The target is the PBS lyase HEAT domain protein repeat-containing protein from Flavobacterium.

Target sequence: MKFLNEYSKIEDEGFINNFKDEDLSNLINELCEYWFKHEKSGNSMYSNPIWYSFEHKIWRLGEDLRLLLKKKKSFKKSILIQNTIIDILKNDKYGKGRQTFALLIGELKCNLTKDDIKMLLNDRDVYGHLIISLRKLKIKGFEEKMKIIINSEKGWIKAEAKKYLDKSASW

Starting minibinder sequence: MTEAEKELIKIFLEKDKKTAEFVKQGGDYEALEDHLEKLRKIAKGKYDPKTVYNALLDILYIMVNNN

All structures here are computed models, and every effect on binding is a prediction that no experiment has checked.

## Round 1: Y29V+Y61T

The starting design is the first reference. Its Tyr29, on helix 2, lies against target Leu103, His129, Ile132, Trp156 and Glu160, while its Tyr61, on helix 3, meets target His56 and Trp59. Y29V+Y61T is predicted to destabilize the complex greatly. No reliable binding pose emerges, perhaps because small side chains cannot cover the surfaces the rings occupy.

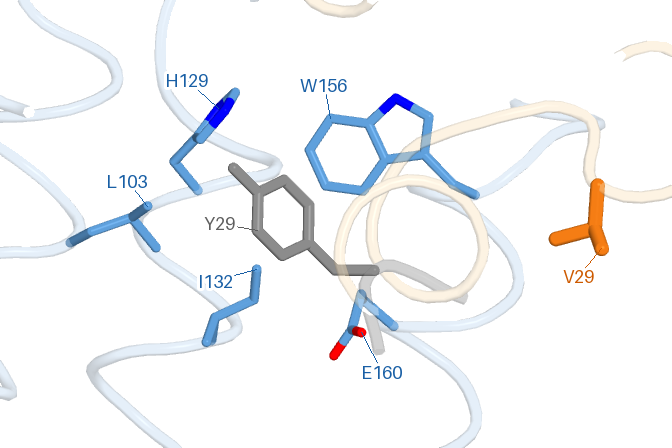
Y29V laid onto the reference pose, with the old side chain gray, the new one orange, and target Leu103, His129, Ile132, Trp156 and Glu160 blue. Throughout, dashed lines are the polar contacts of just the one model drawn; the discussion ignores those that don't recur across predictions.

## Round 2: L32V+V64L

Binder Leu32 and Val64 both touch target Trp156, and Val64 also reaches target His129. With L32V+V64L, predicted affinity decreases sharply. Leu64 keeps Trp156 but loses His129, and Val32 makes no lasting contact. Both mutations preserve hydrophobicity, which suggests that shape matters here too.

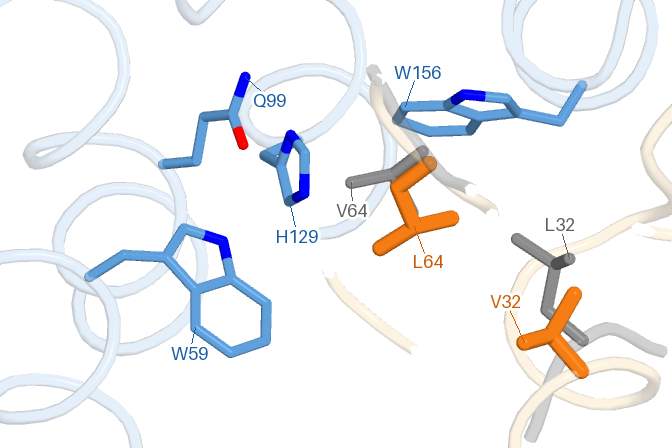
L32V+V64L beside target Trp59, Gln99, His129 and Trp156.

## Round 3: Y61P+N65D

These mutations replace the binder's ring against target His56 and Trp59 and its amide hydrogen-bonded to target Gln99. The pair is computed to be highly unfavorable, and the binder cannot be placed with confidence. Proline may distort helix 3, and aspartate cannot donate a side-chain hydrogen bond as asparagine can.

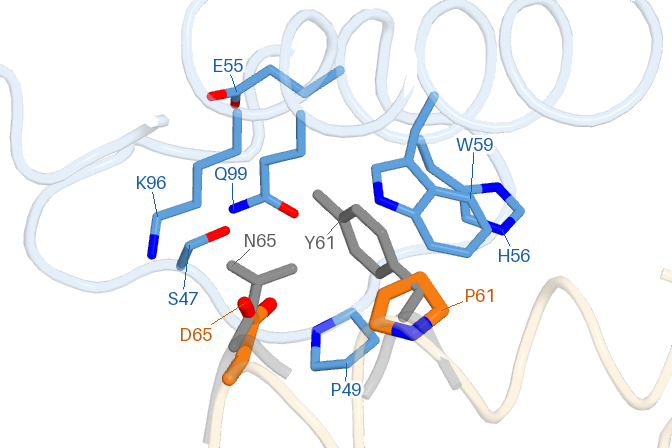
Y61P+N65D laid onto the reference pose, near target His56, Trp59, Lys96 and Gln99.

## Round 4: D28E+Y29W

Binder Asp28 forms a salt bridge with target Lys163, next to the patch covered by binder Tyr29. Enlarging both through D28E+Y29W is predicted to impair binding. Glu28 trades the bridge for contact with target Ala159, and Trp29 retains only target Ile132 and Trp156. The larger residues seem to fit less well despite their similar chemistry.

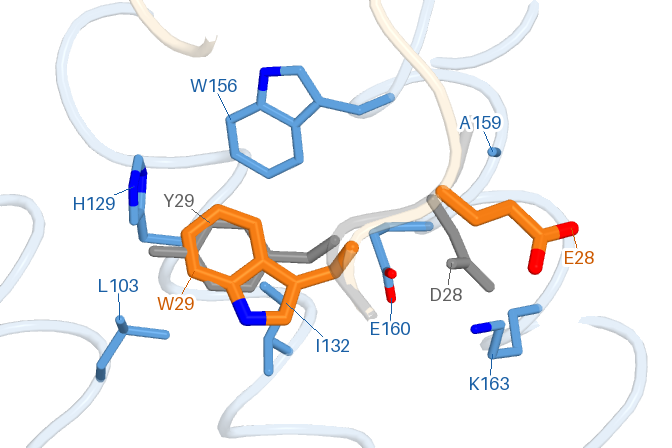
D28E+Y29W with target Ile132, Trp156, Ala159, Glu160 and Lys163.

## Round 5: Y53R+N54D

On helix 3, binder Tyr53 hydrogen-bonds to target Asp64 and touches target Leu67, while binder Asn54 hydrogen-bonds to target Arg60. Y53R+N54D is predicted to stabilize the complex and becomes the reference. Both hydrogen bonds turn into salt bridges with the same partners. Matching these charges probably outweighs bringing binder Arg53 near the positive Arg60.

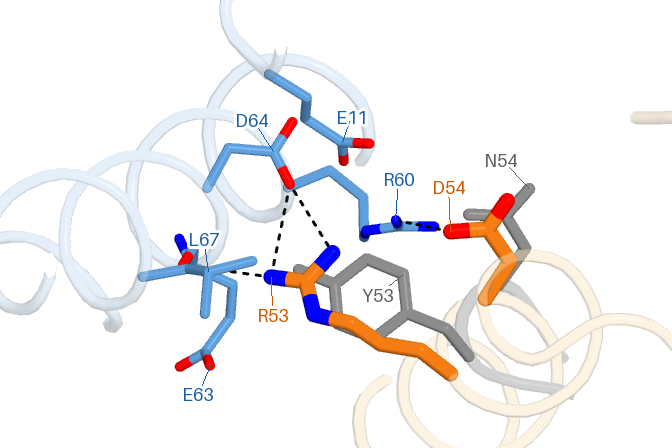
Y53R+N54D facing target Arg60, Asp64 and Leu67.

## Round 6: Y29F+D58N

In this reference, binder Tyr29 also hydrogen-bonds to target His129, and binder Asp58 engages target His56 and Arg60. Predicted affinity decreases with Y29F+D58N. Phe29 keeps most of the packing but loses His129, while Asn58 keeps the His56 hydrogen bond without the Arg60 salt bridge. The missing hydroxyl, the missing charge or both could be responsible.

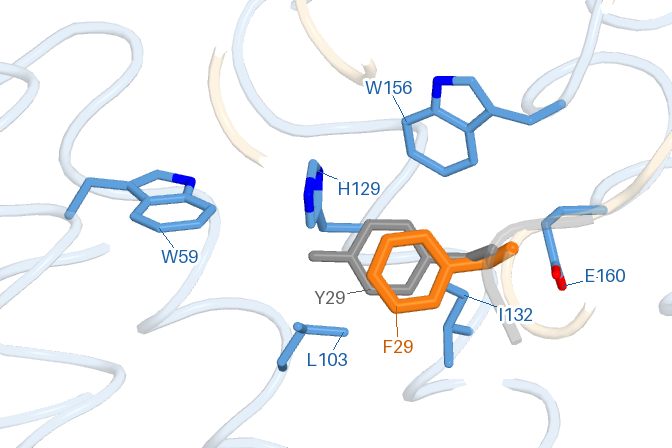
Y29F among target Leu103, His129, Ile132, Trp156 and Glu160.

## Round 7: M1W+Y61F

Binder Met1 rests on target Trp51, and binder Tyr61 on target Ile50, His56 and Trp59. M1W+Y61F is computed to be unfavorable. Trp1 moves to target Met45, while Phe61 exchanges Ile50 for target Glu55 and keeps its other partners. These modest rearrangements do not clearly explain the result.

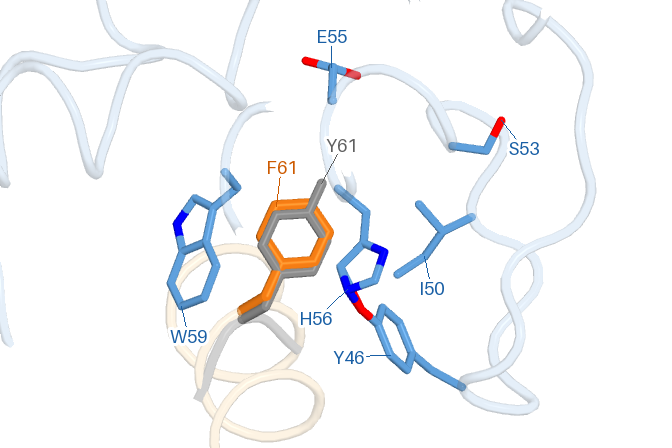
Y61F near target Ile50, Glu55, His56 and Trp59.

## Round 8: L57Y+Y61M

Binder Leu57 sits against target Trp59, Arg60 and Glu63, one turn from binder Tyr61, which shares Trp59. L57Y+Y61M is predicted to impair binding severely. Met61 reaches target Tyr46 and Trp51, but Tyr57 loses Arg60, and binder Arg53 switches its salt bridge from target Asp64 to Glu11. A ring at position 57 may disturb how helix 3 sits.

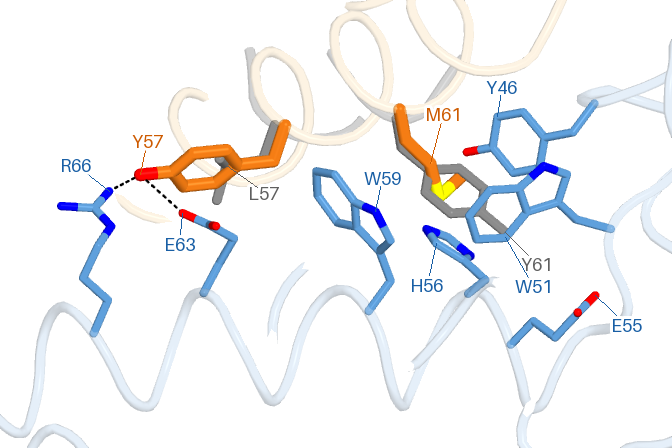
L57Y+Y61M with target Tyr46, Trp51, His56, Trp59 and Glu63.

## Round 9: E30Y+N65D

Binder Glu30 pairs with target Lys163, and binder Asn65 contacts target Lys96 and Gln99. Predicted affinity decreases steeply with E30Y+N65D, and the model gives no dependable pose. Removing the Glu30 charge may contribute, although a similar result in round 3 casts suspicion on the shared N65D.

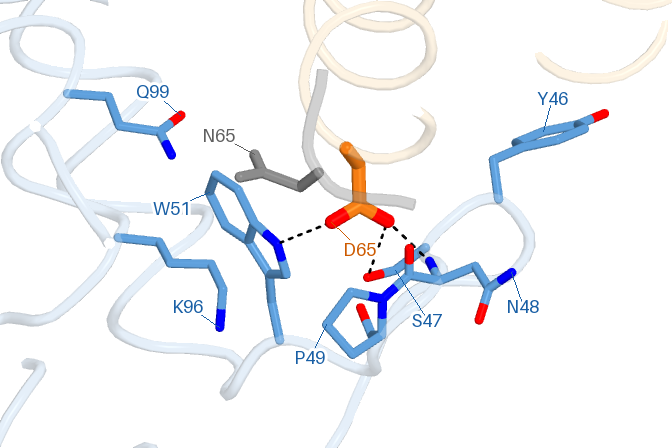
N65D near target Trp51, Lys96 and Gln99.

## Round 10: D28V+V64L

This pair removes the binder aspartate bridging to target Lys163 and lengthens the valine against target His129 and Trp156. It is predicted to destabilize the complex markedly. The binder shifts, Val28 finds no stable partner, and binder Tyr29 loses target Trp156 and Glu160. As in round 2, leucine may fit poorly at position 64, though the lost bridge could also matter.

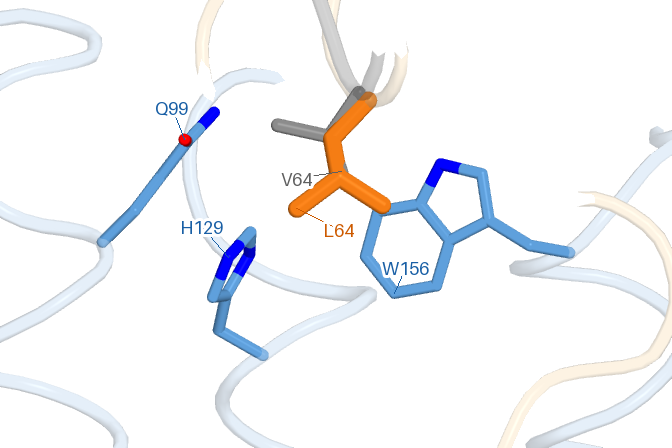
V64L beside target Gln99, His129 and Trp156.

## Round 11: K6M+G27Y

Binder Lys6 only grazes target Tyr52, as binder Gly27 does target Trp156 and Ala159. K6M+G27Y leaves predicted affinity essentially unchanged and is not carried forward. Met6 brushes target Ser47, and Tyr27 engages its neighbors no more than glycine does. Both positions appear peripheral.

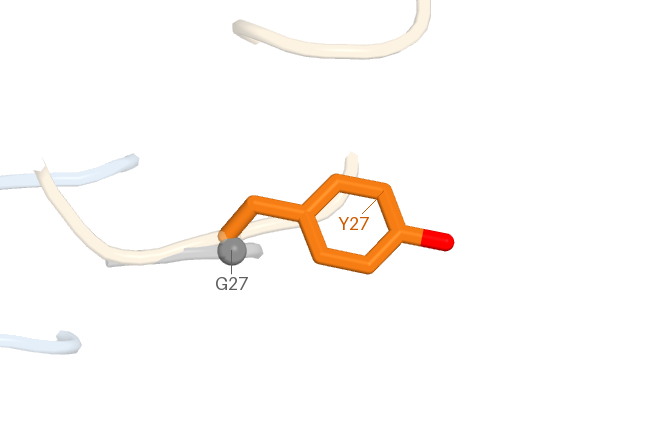
G27Y, with no target residue close enough to be drawn.

## Round 12: K50N+Y61H

Binder Lys50 makes only glancing contact with target Glu11, whereas binder Tyr61 lies against target Ile50, His56 and Trp59. K50N+Y61H is computed to be strongly unfavorable. Asn50 stays marginal, and His61 trades Ile50 for target Tyr46 and Trp51 as the binder moves. The smaller, more polar ring may hold helix 3 less securely.

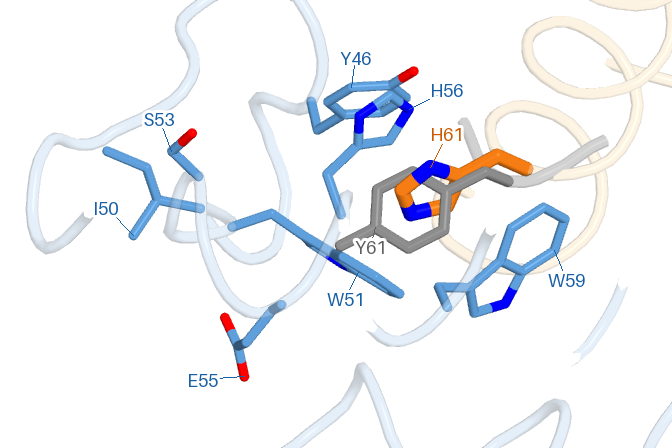
Y61H with target Tyr46, Ile50, Trp51, His56 and Trp59.

## Round 13: Y61V+V64S

Binder Tyr61 covers the patch around target Trp59, and binder Val64 meets target His129 and Trp156. Y61V+V64S is predicted to impair binding greatly. No trustworthy pose remains, plausibly because helix 3 gives up nonpolar surface at both tryptophans at once.

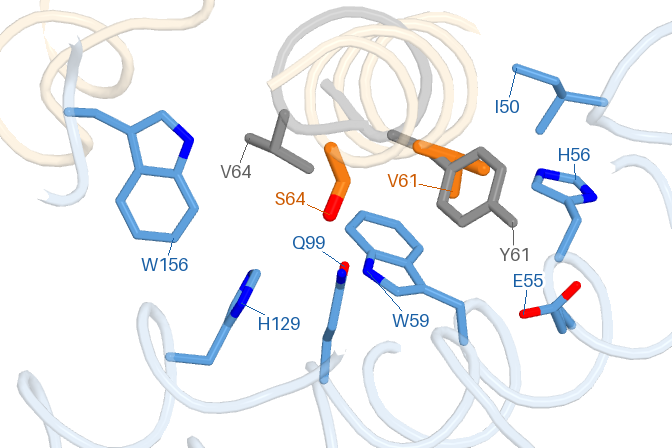
Y61V+V64S laid onto the reference pose, near target His56, Trp59, His129 and Trp156.

## Round 14: L60K+N65Q

Binder Leu60 touches target Trp59, while binder Asn65 touches target Lys96 and hydrogen-bonds to target Gln99. Predicted affinity increases with L60K+N65Q, and both mutations join the reference. Lys60 still lies against Trp59 and adds a salt bridge to target Glu63, despite the positive target Arg66 nearby. Gln65 keeps the Gln99 bond, and binder Glu33 regains a bridge to Arg66. Lysine likely suits this site because its hydrocarbon stem can pack while its tip pairs with an acid, though its contribution is not isolated.

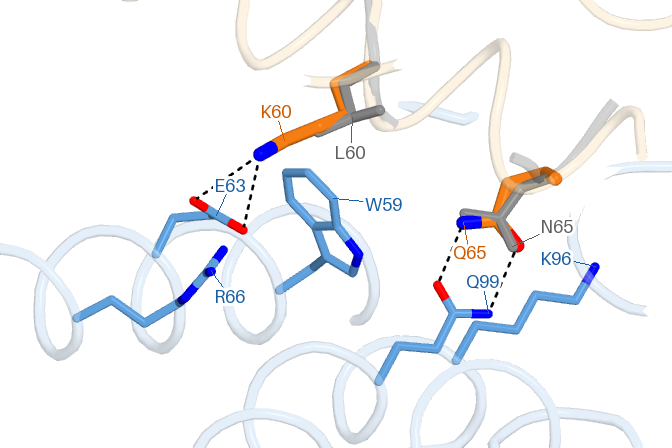
L60K+N65Q with target Trp59, Glu63, Arg66, Lys96 and Gln99.

## Round 15: D28F+L57Q

Binder Asp28 pairs with target Lys163, and binder Leu57 now rests on target Arg60 and Glu63. D28F+L57Q is predicted to destabilize the complex substantially. Phe28 touches target Trp156 instead, Gln57 scarcely reaches the target, and binder Tyr29 loses target Glu160. The added aromatic contact apparently cannot replace the lost salt bridge and packing.

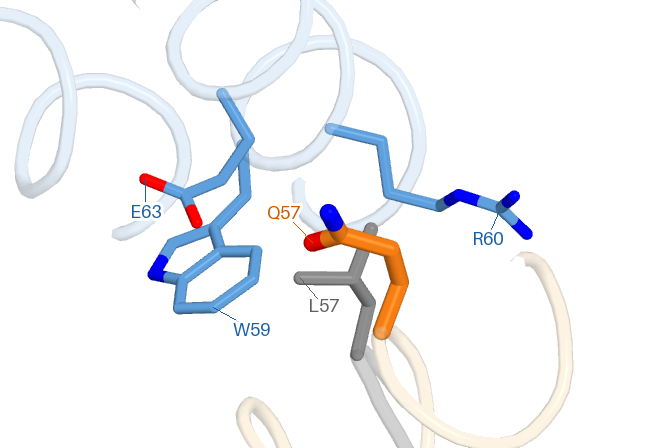
L57Q facing target Trp59, Arg60 and Glu63.

## Round 16: Y29V+N67Q

Binder Tyr29 covers its patch beside target Trp156, and the binder's terminal Asn67 hydrogen-bonds to target Glu153 and the backbone of Gly155, Trp156 and Ile157. Y29V+N67Q is computed to be very unfavorable. Val29 touches only Trp156, and Gln67 keeps only the hydrogen bond to Gly155. Valine seems too small for its site, and glutamine may be too long to reproduce the network.

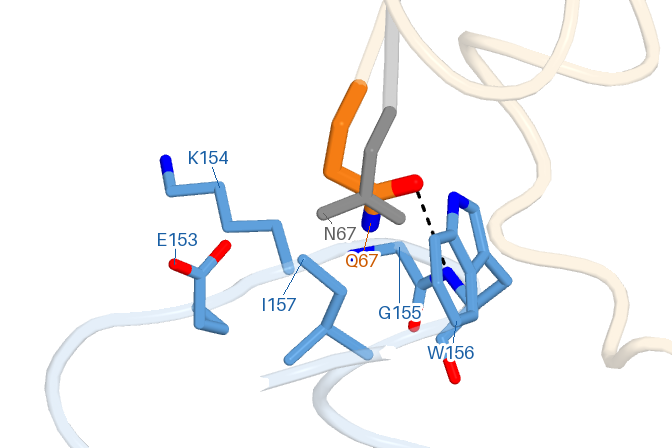
N67Q beside target Glu153, Gly155, Trp156 and Ile157.

## Round 17: L8Y+D16F

Binder Leu8 and Asp16 lie on helix 1, neither in sustained contact with the target. L8Y+D16F is predicted to improve binding and is carried forward. Tyr8 skims target Tyr52, while Phe16 remains unengaged. Elsewhere, binder Leu57 regains target Trp59, and binder Asp58 settles against Tyr52. The direct contacts explain little, so the benefit may come through the seating of helix 3.

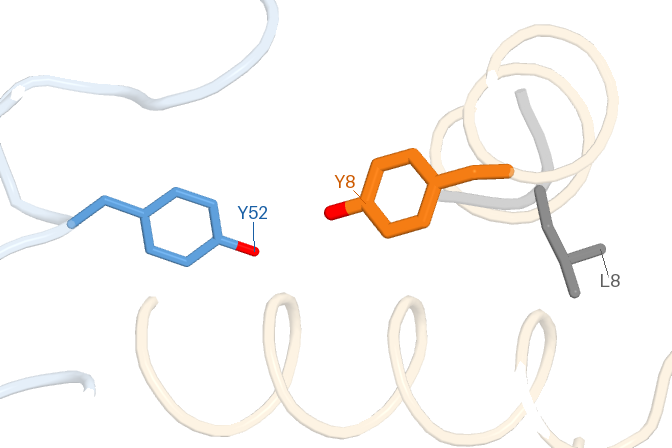
L8Y near target Tyr52, with the old binder laid onto the new pose.

## Round 18: D28H+Y29T

Binder Asp28 contacts target Glu160 and Lys163, and binder Tyr29 spans target Leu103, His129, Ile132, Trp156 and Glu160. With D28H+Y29T, predicted affinity decreases greatly. Both new residues touch only Trp156. Losing the salt bridge together with the broad ring contact is the likely cause.

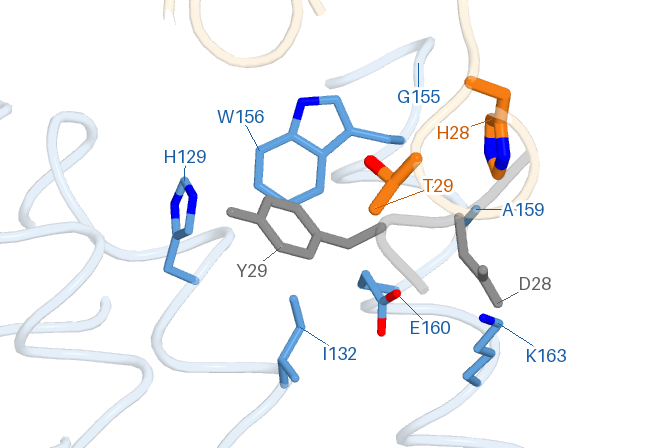
D28H+Y29T with target His129, Ile132, Trp156, Glu160 and Lys163.

## The resulting design

The best design is the reference from round 17, carrying L8Y+D16F+Y53R+N54D+L60K+N65Q. Its interface is modeled with confidence, and it is predicted to bind far better than the start.

Final sequence: MTEAEKEYIKIFLEKFKKTAEFVKQGGDYEALEDHLEKLRKIAKGKYDPKTVRDALLDIKYIMVQNN

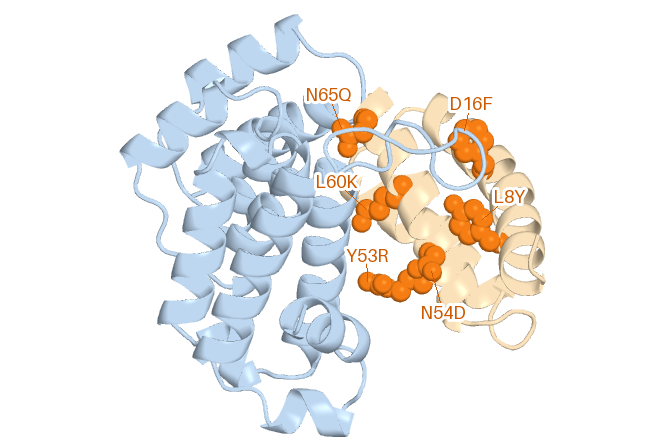
The whole final complex, with the target pale blue, the binder pale orange and side chains that differ from the start as orange spheres.

## What the predictions favor

Because the mutations come in pairs, preferences at single positions are inferences. The predictions favor close packing around target Trp59 and Trp156, supplied by tyrosines at binder positions 29 and 61, leucine at 57 and the compact valine at 64.

Around this packing, they favor complementary charges. Binder Asp28 and Glu30 pair with target Lys163, binder Asp54 and Asp58 with target Arg60, and binder Glu33, Arg53 and Lys60 with target Arg66, Asp64 and Glu63, respectively. Neutral amides complete the interface, with binder Gln65 at target Gln99 and binder Asn67 at the backbone around target Gly155. Aromatic residues at binder positions 8 and 16 may help indirectly.

The predictions argue against replacing either interface tyrosine, even with another aromatic residue, and against resizing binder Val64, putting a ring or an amide at 57, placing an acid at 65, or removing the paired acids. They most favor changes that preserve the nonpolar fit while answering a nearby target charge.